Scientist: The target is a cytidyltransferase-like domain-containing protein from the Parcubacteria group: MKKVVVFGIFDGVHDGHRSLFKQAKEHGDELIVIVGRDSASLRWKNKKPRHSEETRRGLVSKEKGVDSAVLGDEEQSSYKVLEDINPDIICLGYDQNSLEKDIREWFLKTGSDTPLVHLKPYQPETNHNSLRK

The starting nanobody, numbered sequentially, is: EVQLVESGGGVVQPGGSLRLSCAASGFTFIDYSMSWVRQAPGKGPEWVSSIEHGDGYTLYADSVKGRFTISRDNSKNTLYLQMNSLRPEDTALYYCAKEAMYEGVIDYSSQGTLVTVSS

Predicted structure:
């Protein structure tokens, strides 16, 4: 059984997020979503997310294709959550460059070599005037 | 390639108004939350306002709430900041910024346009 993980804040789930989940699920049998904590948003924006971290985790856990959602680590760049999950694949959204760099630095420190897979940009399948919520 | 080009800065008297515009290209504008950030001389960056994708939910820093209005025109790929009742402490370089889809952090910002509030 292949475990796949993705990361994000997910402050209100929209179609871009659902595209991420759908693409990631295609790489394995179990999709575990790692939801970032409130402290990550407050630290550099001086702005809290619209929804609390537990609310965001809960909303993500109910999404199609998501097998479970967990909170990320309290300590930045510790990646204890990855040691706990032991995923077979880490999927990255196409514009998660800072996250990718940080994970690769962690790989160097720990000797981990879990495959990183870059997912495609979200592109709506049809051009239309209505917005998805 | 992401491009954000802002305009509308200038010198204005206290109590005056300015409207900043930010033209976006290189990404599907409607799908991304957008922000305004300012940096006063000798100070660090300060988040001013955000407008979310989808329902267009708006957020404001307490220092500007009730005076500034963020908006977007998705048909023109343009972000706006209407600044009313301007004060000397609003003097800053104003940047528009694109938020990352998955992490909710700023992943690209413009060069900035200067707003000076003085007599």

Colleague: All structures and binding effects here are predicted, not measured.

Scientist: Binder Y102 pairs backbones with target I9 and lies against H17, L20, G93, Y94 and Q96. How does Y102F change affinity?

Colleague: It probably lowers it. No reliable pose emerges, so a role for the missing hydroxyl is only an inference.

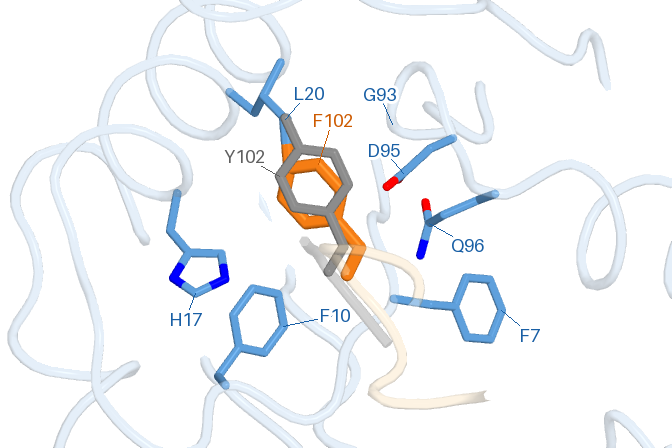
Y102F near target H17, L20 and Q96, with the old side chain gray, the new orange and target residues blue. Each close-up shows one of several predicted models, with close polar atoms joined by dashes; the text goes by what most predictions agree on, which may be fewer bonds.

Scientist: Binder Y32 hydrogen-bonds to target Y94. Would dropping Y32K mean missing a better binder?

Colleague: No, predicted binding declines. The pose is uncertain, but flexible lysine may replace an aromatic ring poorly beside Y94.

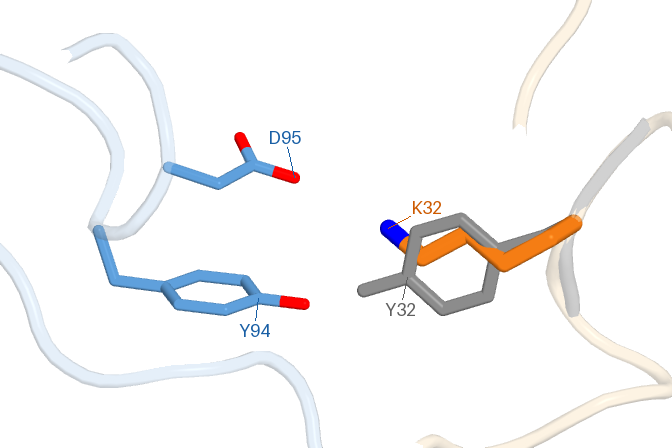
Y32K, overlaid on the earlier pose, near target Y94 and D95.

Scientist: Binder I30 rests on target L131, and binder Y57 on target R50. Does the I30L/Y57M mutant retain less affinity than the start?

Colleague: Yes, it is predicted to retain less. Without a dependable pose, I cannot tell whether the altered branching or the missing ring matters.

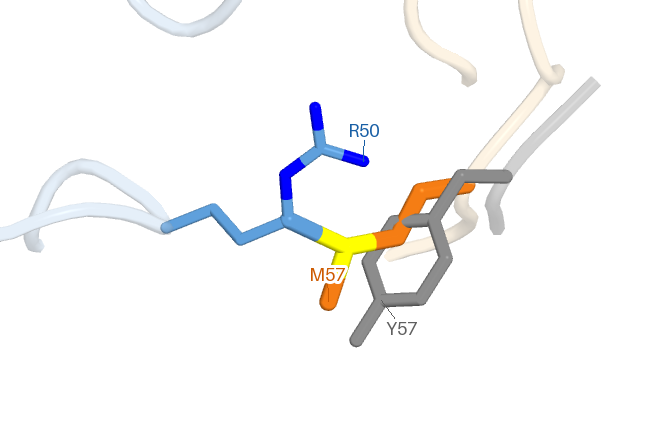
Y57M beside target R50.

Scientist: Binder M101 touches target H14 and G16 and bonds through its backbone to H17, while binder E103 hydrogen-bonds to target Q96. How does M101N with E103D change affinity?

Colleague: It probably lowers it. Both side chains shorten and may lose reach, though their placement is unresolved.

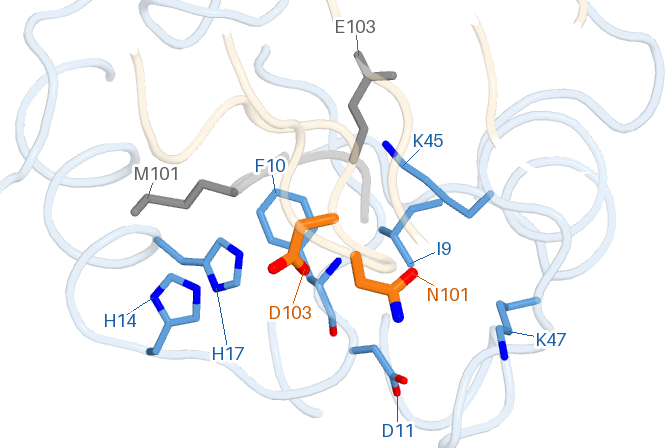
M101N and E103D with target I9, H14 and H17.

Scientist: Binder D31 only grazes target H14, Y122 and P124. If I drop D31I, do I miss a better binder?

Colleague: Yes, keep it; predicted binding improves. Isoleucine packs against Y122 and P124, whose rings probably suit a hydrocarbon better than a charge. Binder W47 also gains a backbone hydrogen bond to target N46.

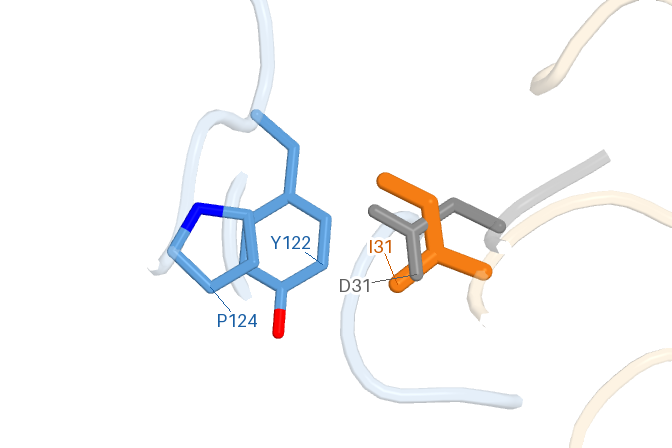
D31I beside target Y122 and P124.

Scientist: Binder E52 forms a salt bridge with target R50 but sits near negatively charged D11. Binder E103 bonds to target Q96. Does E52Y with E103D retain less affinity than the best design so far?

Colleague: No, it is predicted to hold more, and both substitutions carry forward. Y52 lies against D11 and R50 and hydrogen-bonds to D11, while D103 just brushes target I9 and Q96. Relieving charge repulsion may help, but neither substitution is tested alone.

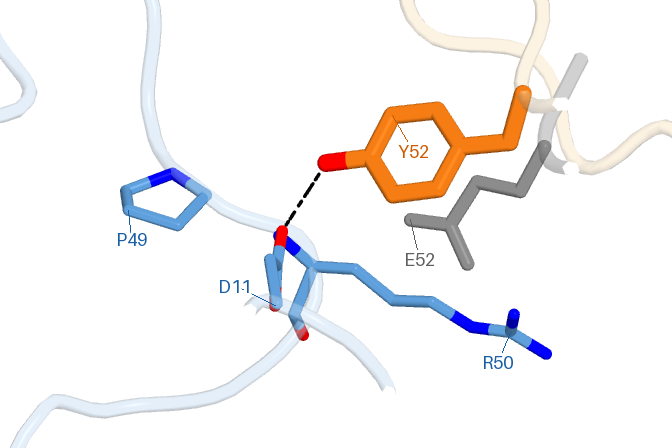
E52Y near target D11, P49 and R50.

Scientist: Binder A100 hardly reaches target D95, and binder V105 has no stable contact. What does A100S with V105T do to affinity?

Colleague: It probably raises it, so both stay. S100 hydrogen-bonds to D95, and T105 meets target L42. Small hydroxyl-bearing side chains may suit these positions, though their contributions cannot be separated.

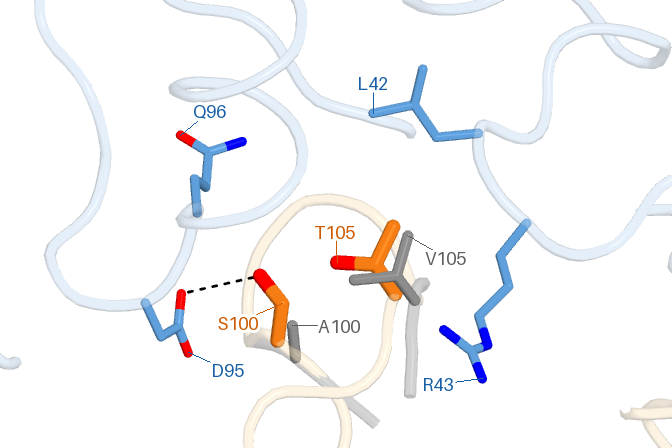
A100S and V105T near target L42, R43 and D95.

Scientist: Binder Y52 bonds to target D11 and, like binder Y57, leans on target R50. Would skipping Y52Q with Y57H cost me a better binder?

Colleague: No, modelled binding falls sharply. Q52 hydrogen-bonds to both D11 and R50, and H57 still touches R50, but binder S50 loses its bond to target K47. Extra hydrogen bonds apparently cannot replace the broad tyrosine rings.

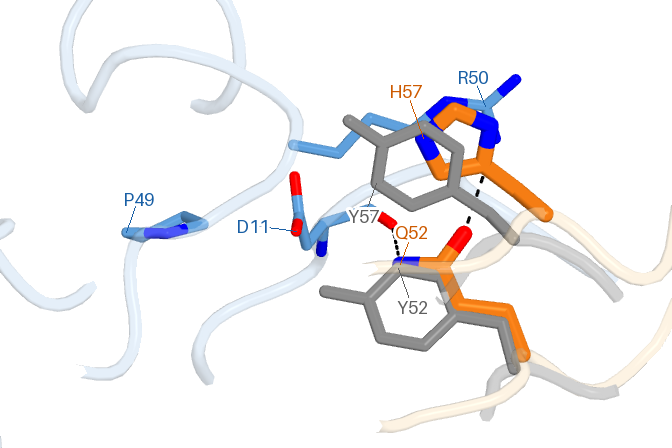
Y52Q and Y57H near target D11 and R50.

Scientist: Binder M101 now contacts target H14, G16 and Y122, with backbone bonds to H17 and D95. Does M101Q retain less affinity than the best design so far?

Colleague: Yes, far less is predicted. The backbone bonds survive but the packing disappears, suggesting that a polar amide cannot stand in for methionine's nonpolar end.

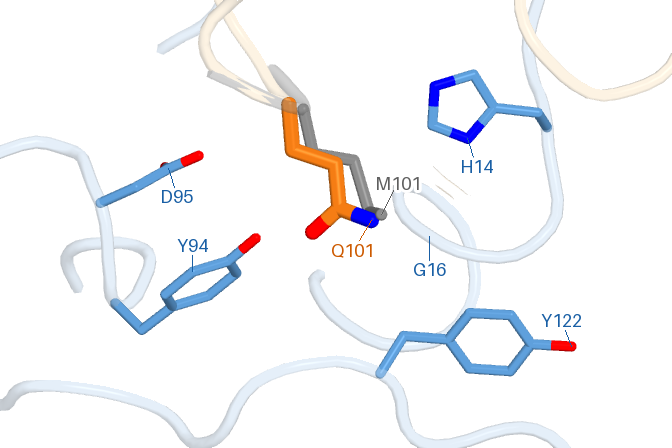
M101Q near target H14, G16 and Y122.

Scientist: Binder H53 touches and hydrogen-bonds to target H14. How does H53A change affinity?

Colleague: It probably raises it, and it carries forward. Alanine scarcely reaches H14, and several contacts elsewhere vanish, so the contacts do not explain the gain.

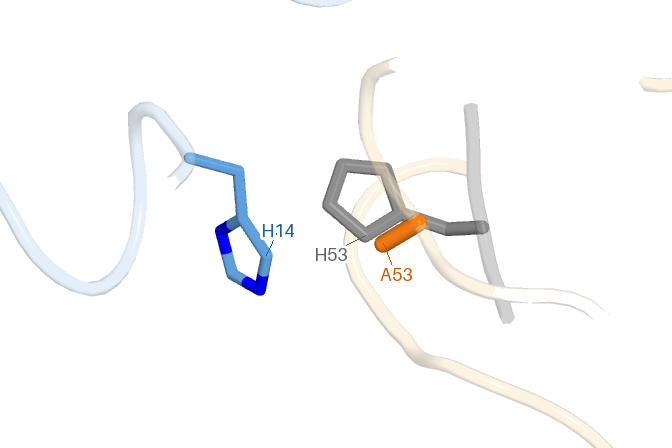
H53A beside target H14.

Scientist: Binder Y52 still spans target D11 and R50. Would leaving out Y52K mean missing a better binder?

Colleague: No, drop it; predicted binding declines. Lysine forms a salt bridge with D11 but loses the ring's packing, and its charge may be unwelcome near positive R50.

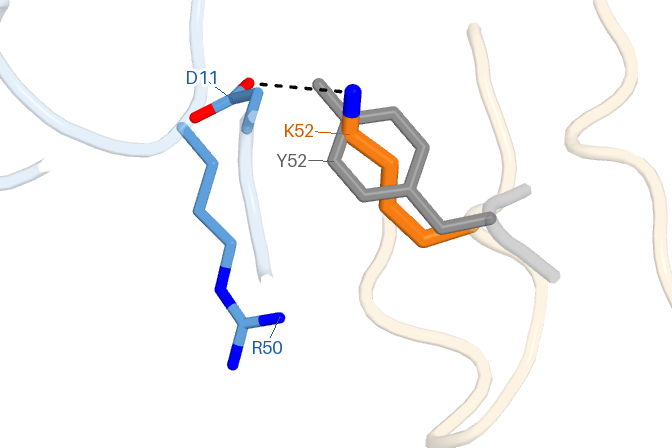
Y52K near target D11 and R50.

Scientist: Binder Y57 rests on target R50, and binder M101 now on target G16 and Y94. Does the Y57R/M101H mutant retain less affinity than the best design so far?

Colleague: Yes, much less is expected, and no trustworthy pose emerges. Arginine may repel R50, or histidine may fit methionine's space poorly.

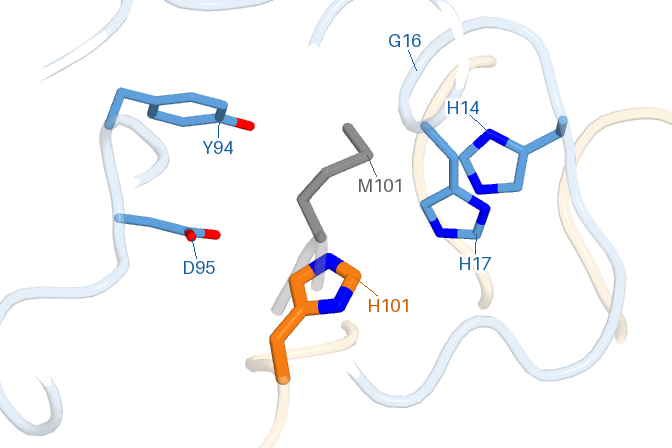
M101H, overlaid on the earlier pose, near target G16, H17 and Y94.

Scientist: Binder L59 touches target R50, while binder Y102 nestles among target H17, L20 and G93 through Q96. How does L59F with Y102F change affinity?

Colleague: It probably lowers it greatly. F59 still meets R50. F102 keeps the backbone pairing and reaches target F10, but loses H17, Y94 and D95. The hydroxyl may help seat the ring, consistent with Y102F alone, although L59F could contribute.

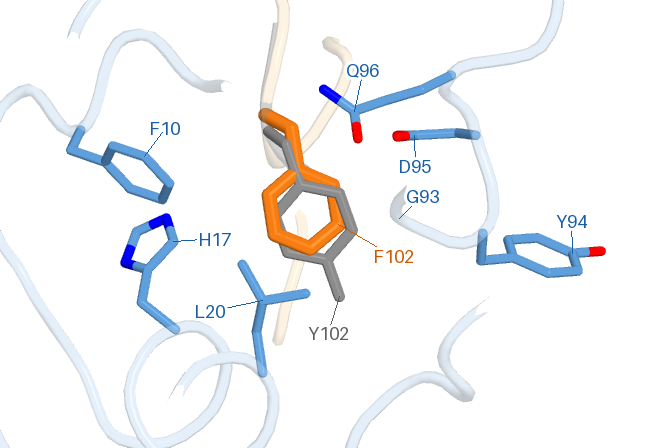
Y102F near target F10, H17, Y94 and D95.

Scientist: Binder M101 lies against target G16 and Y94, and binder Y102 occupies that same pocket by target H17 and L20. Would dropping M101L with Y102F lose a better binder?

Colleague: No, computed binding declines steeply. L101 keeps only a backbone bond to H17, and F102 again loses target H17, Y94 and D95. Being hydrophobic seems insufficient for this pair.

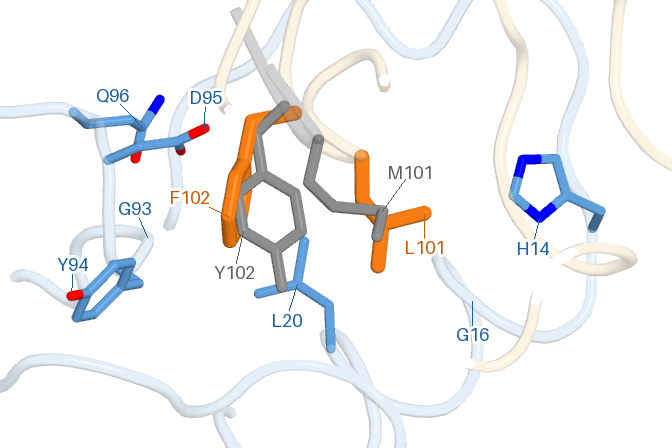
M101L and Y102F near target G16, L20 and Y94.

Scientist: Valine is another replacement for binder M101 against target G16 and Y94. Does M101V alone retain less affinity than the best design so far?

Colleague: Yes, far less in the prediction. Backbone bonds to target H17 and D95 persist, but the packing goes, as does binder E99's salt bridge to target K47. Short, branched valine probably lacks methionine's reach and flexibility.

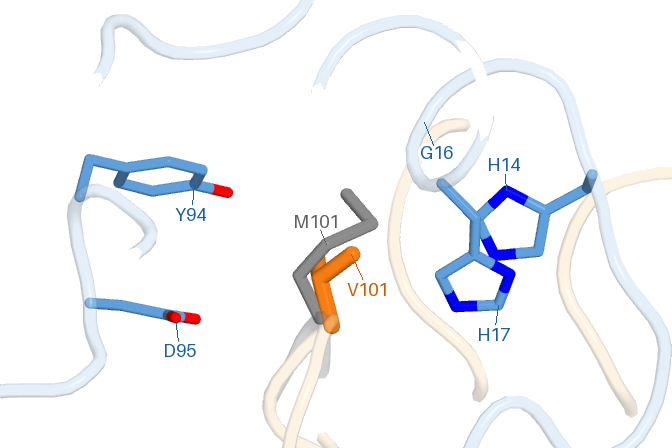
M101V near target G16, H17, Y94 and D95.

Scientist: Binder G54 makes only glancing contact with target H14. How does G54Q change affinity?

Colleague: It probably leaves it about unchanged, so glycine stays. Glutamine contacts target H14 and D15 and hydrogen-bonds to D15, but the cost of immobilizing it and stripping its water may cancel that benefit.

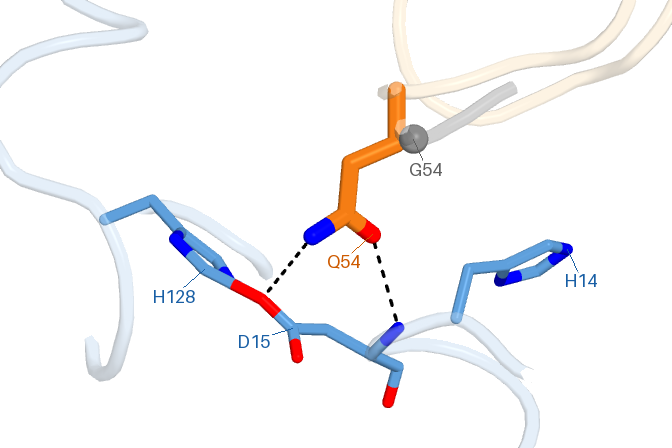
G54Q near target H14, D15 and H128.

Scientist: Which design comes out best overall?

Colleague: The one carrying D31I, E52Y, H53A, A100S, E103D and V105T, which has a confident pose and far better predicted binding than the start: EVQLVESGGGVVQPGGSLRLSCAASGFTFIIYSMSWVRQAPGKGPEWVSSIYAGDGYTLYADSVKGRFTISRDNSKNTLYLQMNSLRPEDTALYYCAKESMYDGTIDYSSQGTLVTVSS

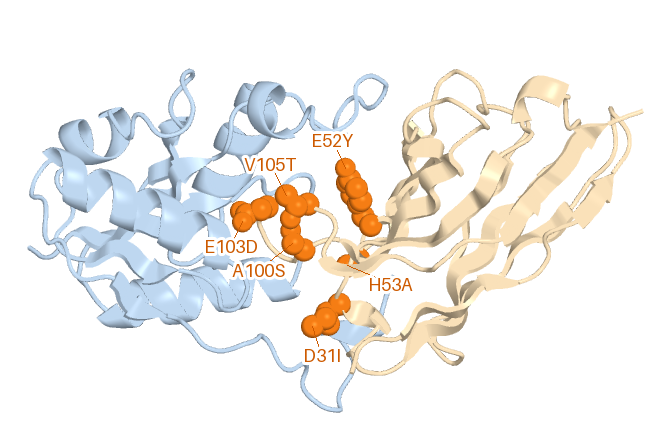
The final complex, with the target pale blue, the binder pale orange and side chains differing from the start as orange spheres.

Scientist: What does this target want from a binder?

Colleague: The predictions favor a core of binder M101 and Y102: a long, flexible, nonpolar chain against target G16 and Y94, and a hydroxyl-bearing ring among target H17, L20 and G93 through Q96. They favor tyrosine at binder 52, spanning target D11 and R50, with binder D55, Y57 and L59 also surrounding that arginine. Hydrophobic binder I31 suits target Y122 and P124, binder Y32 suits target Y94, and binder W47 and E99 engage target K47.

Alanine is preferred to histidine at binder 53, while S100, D103 and T105 are supported only in combination. The predictions argue against replacing M101, removing Y102's hydroxyl, putting lysine at binder 32 or either charge at 52, and trading close packing for extra polar bonds.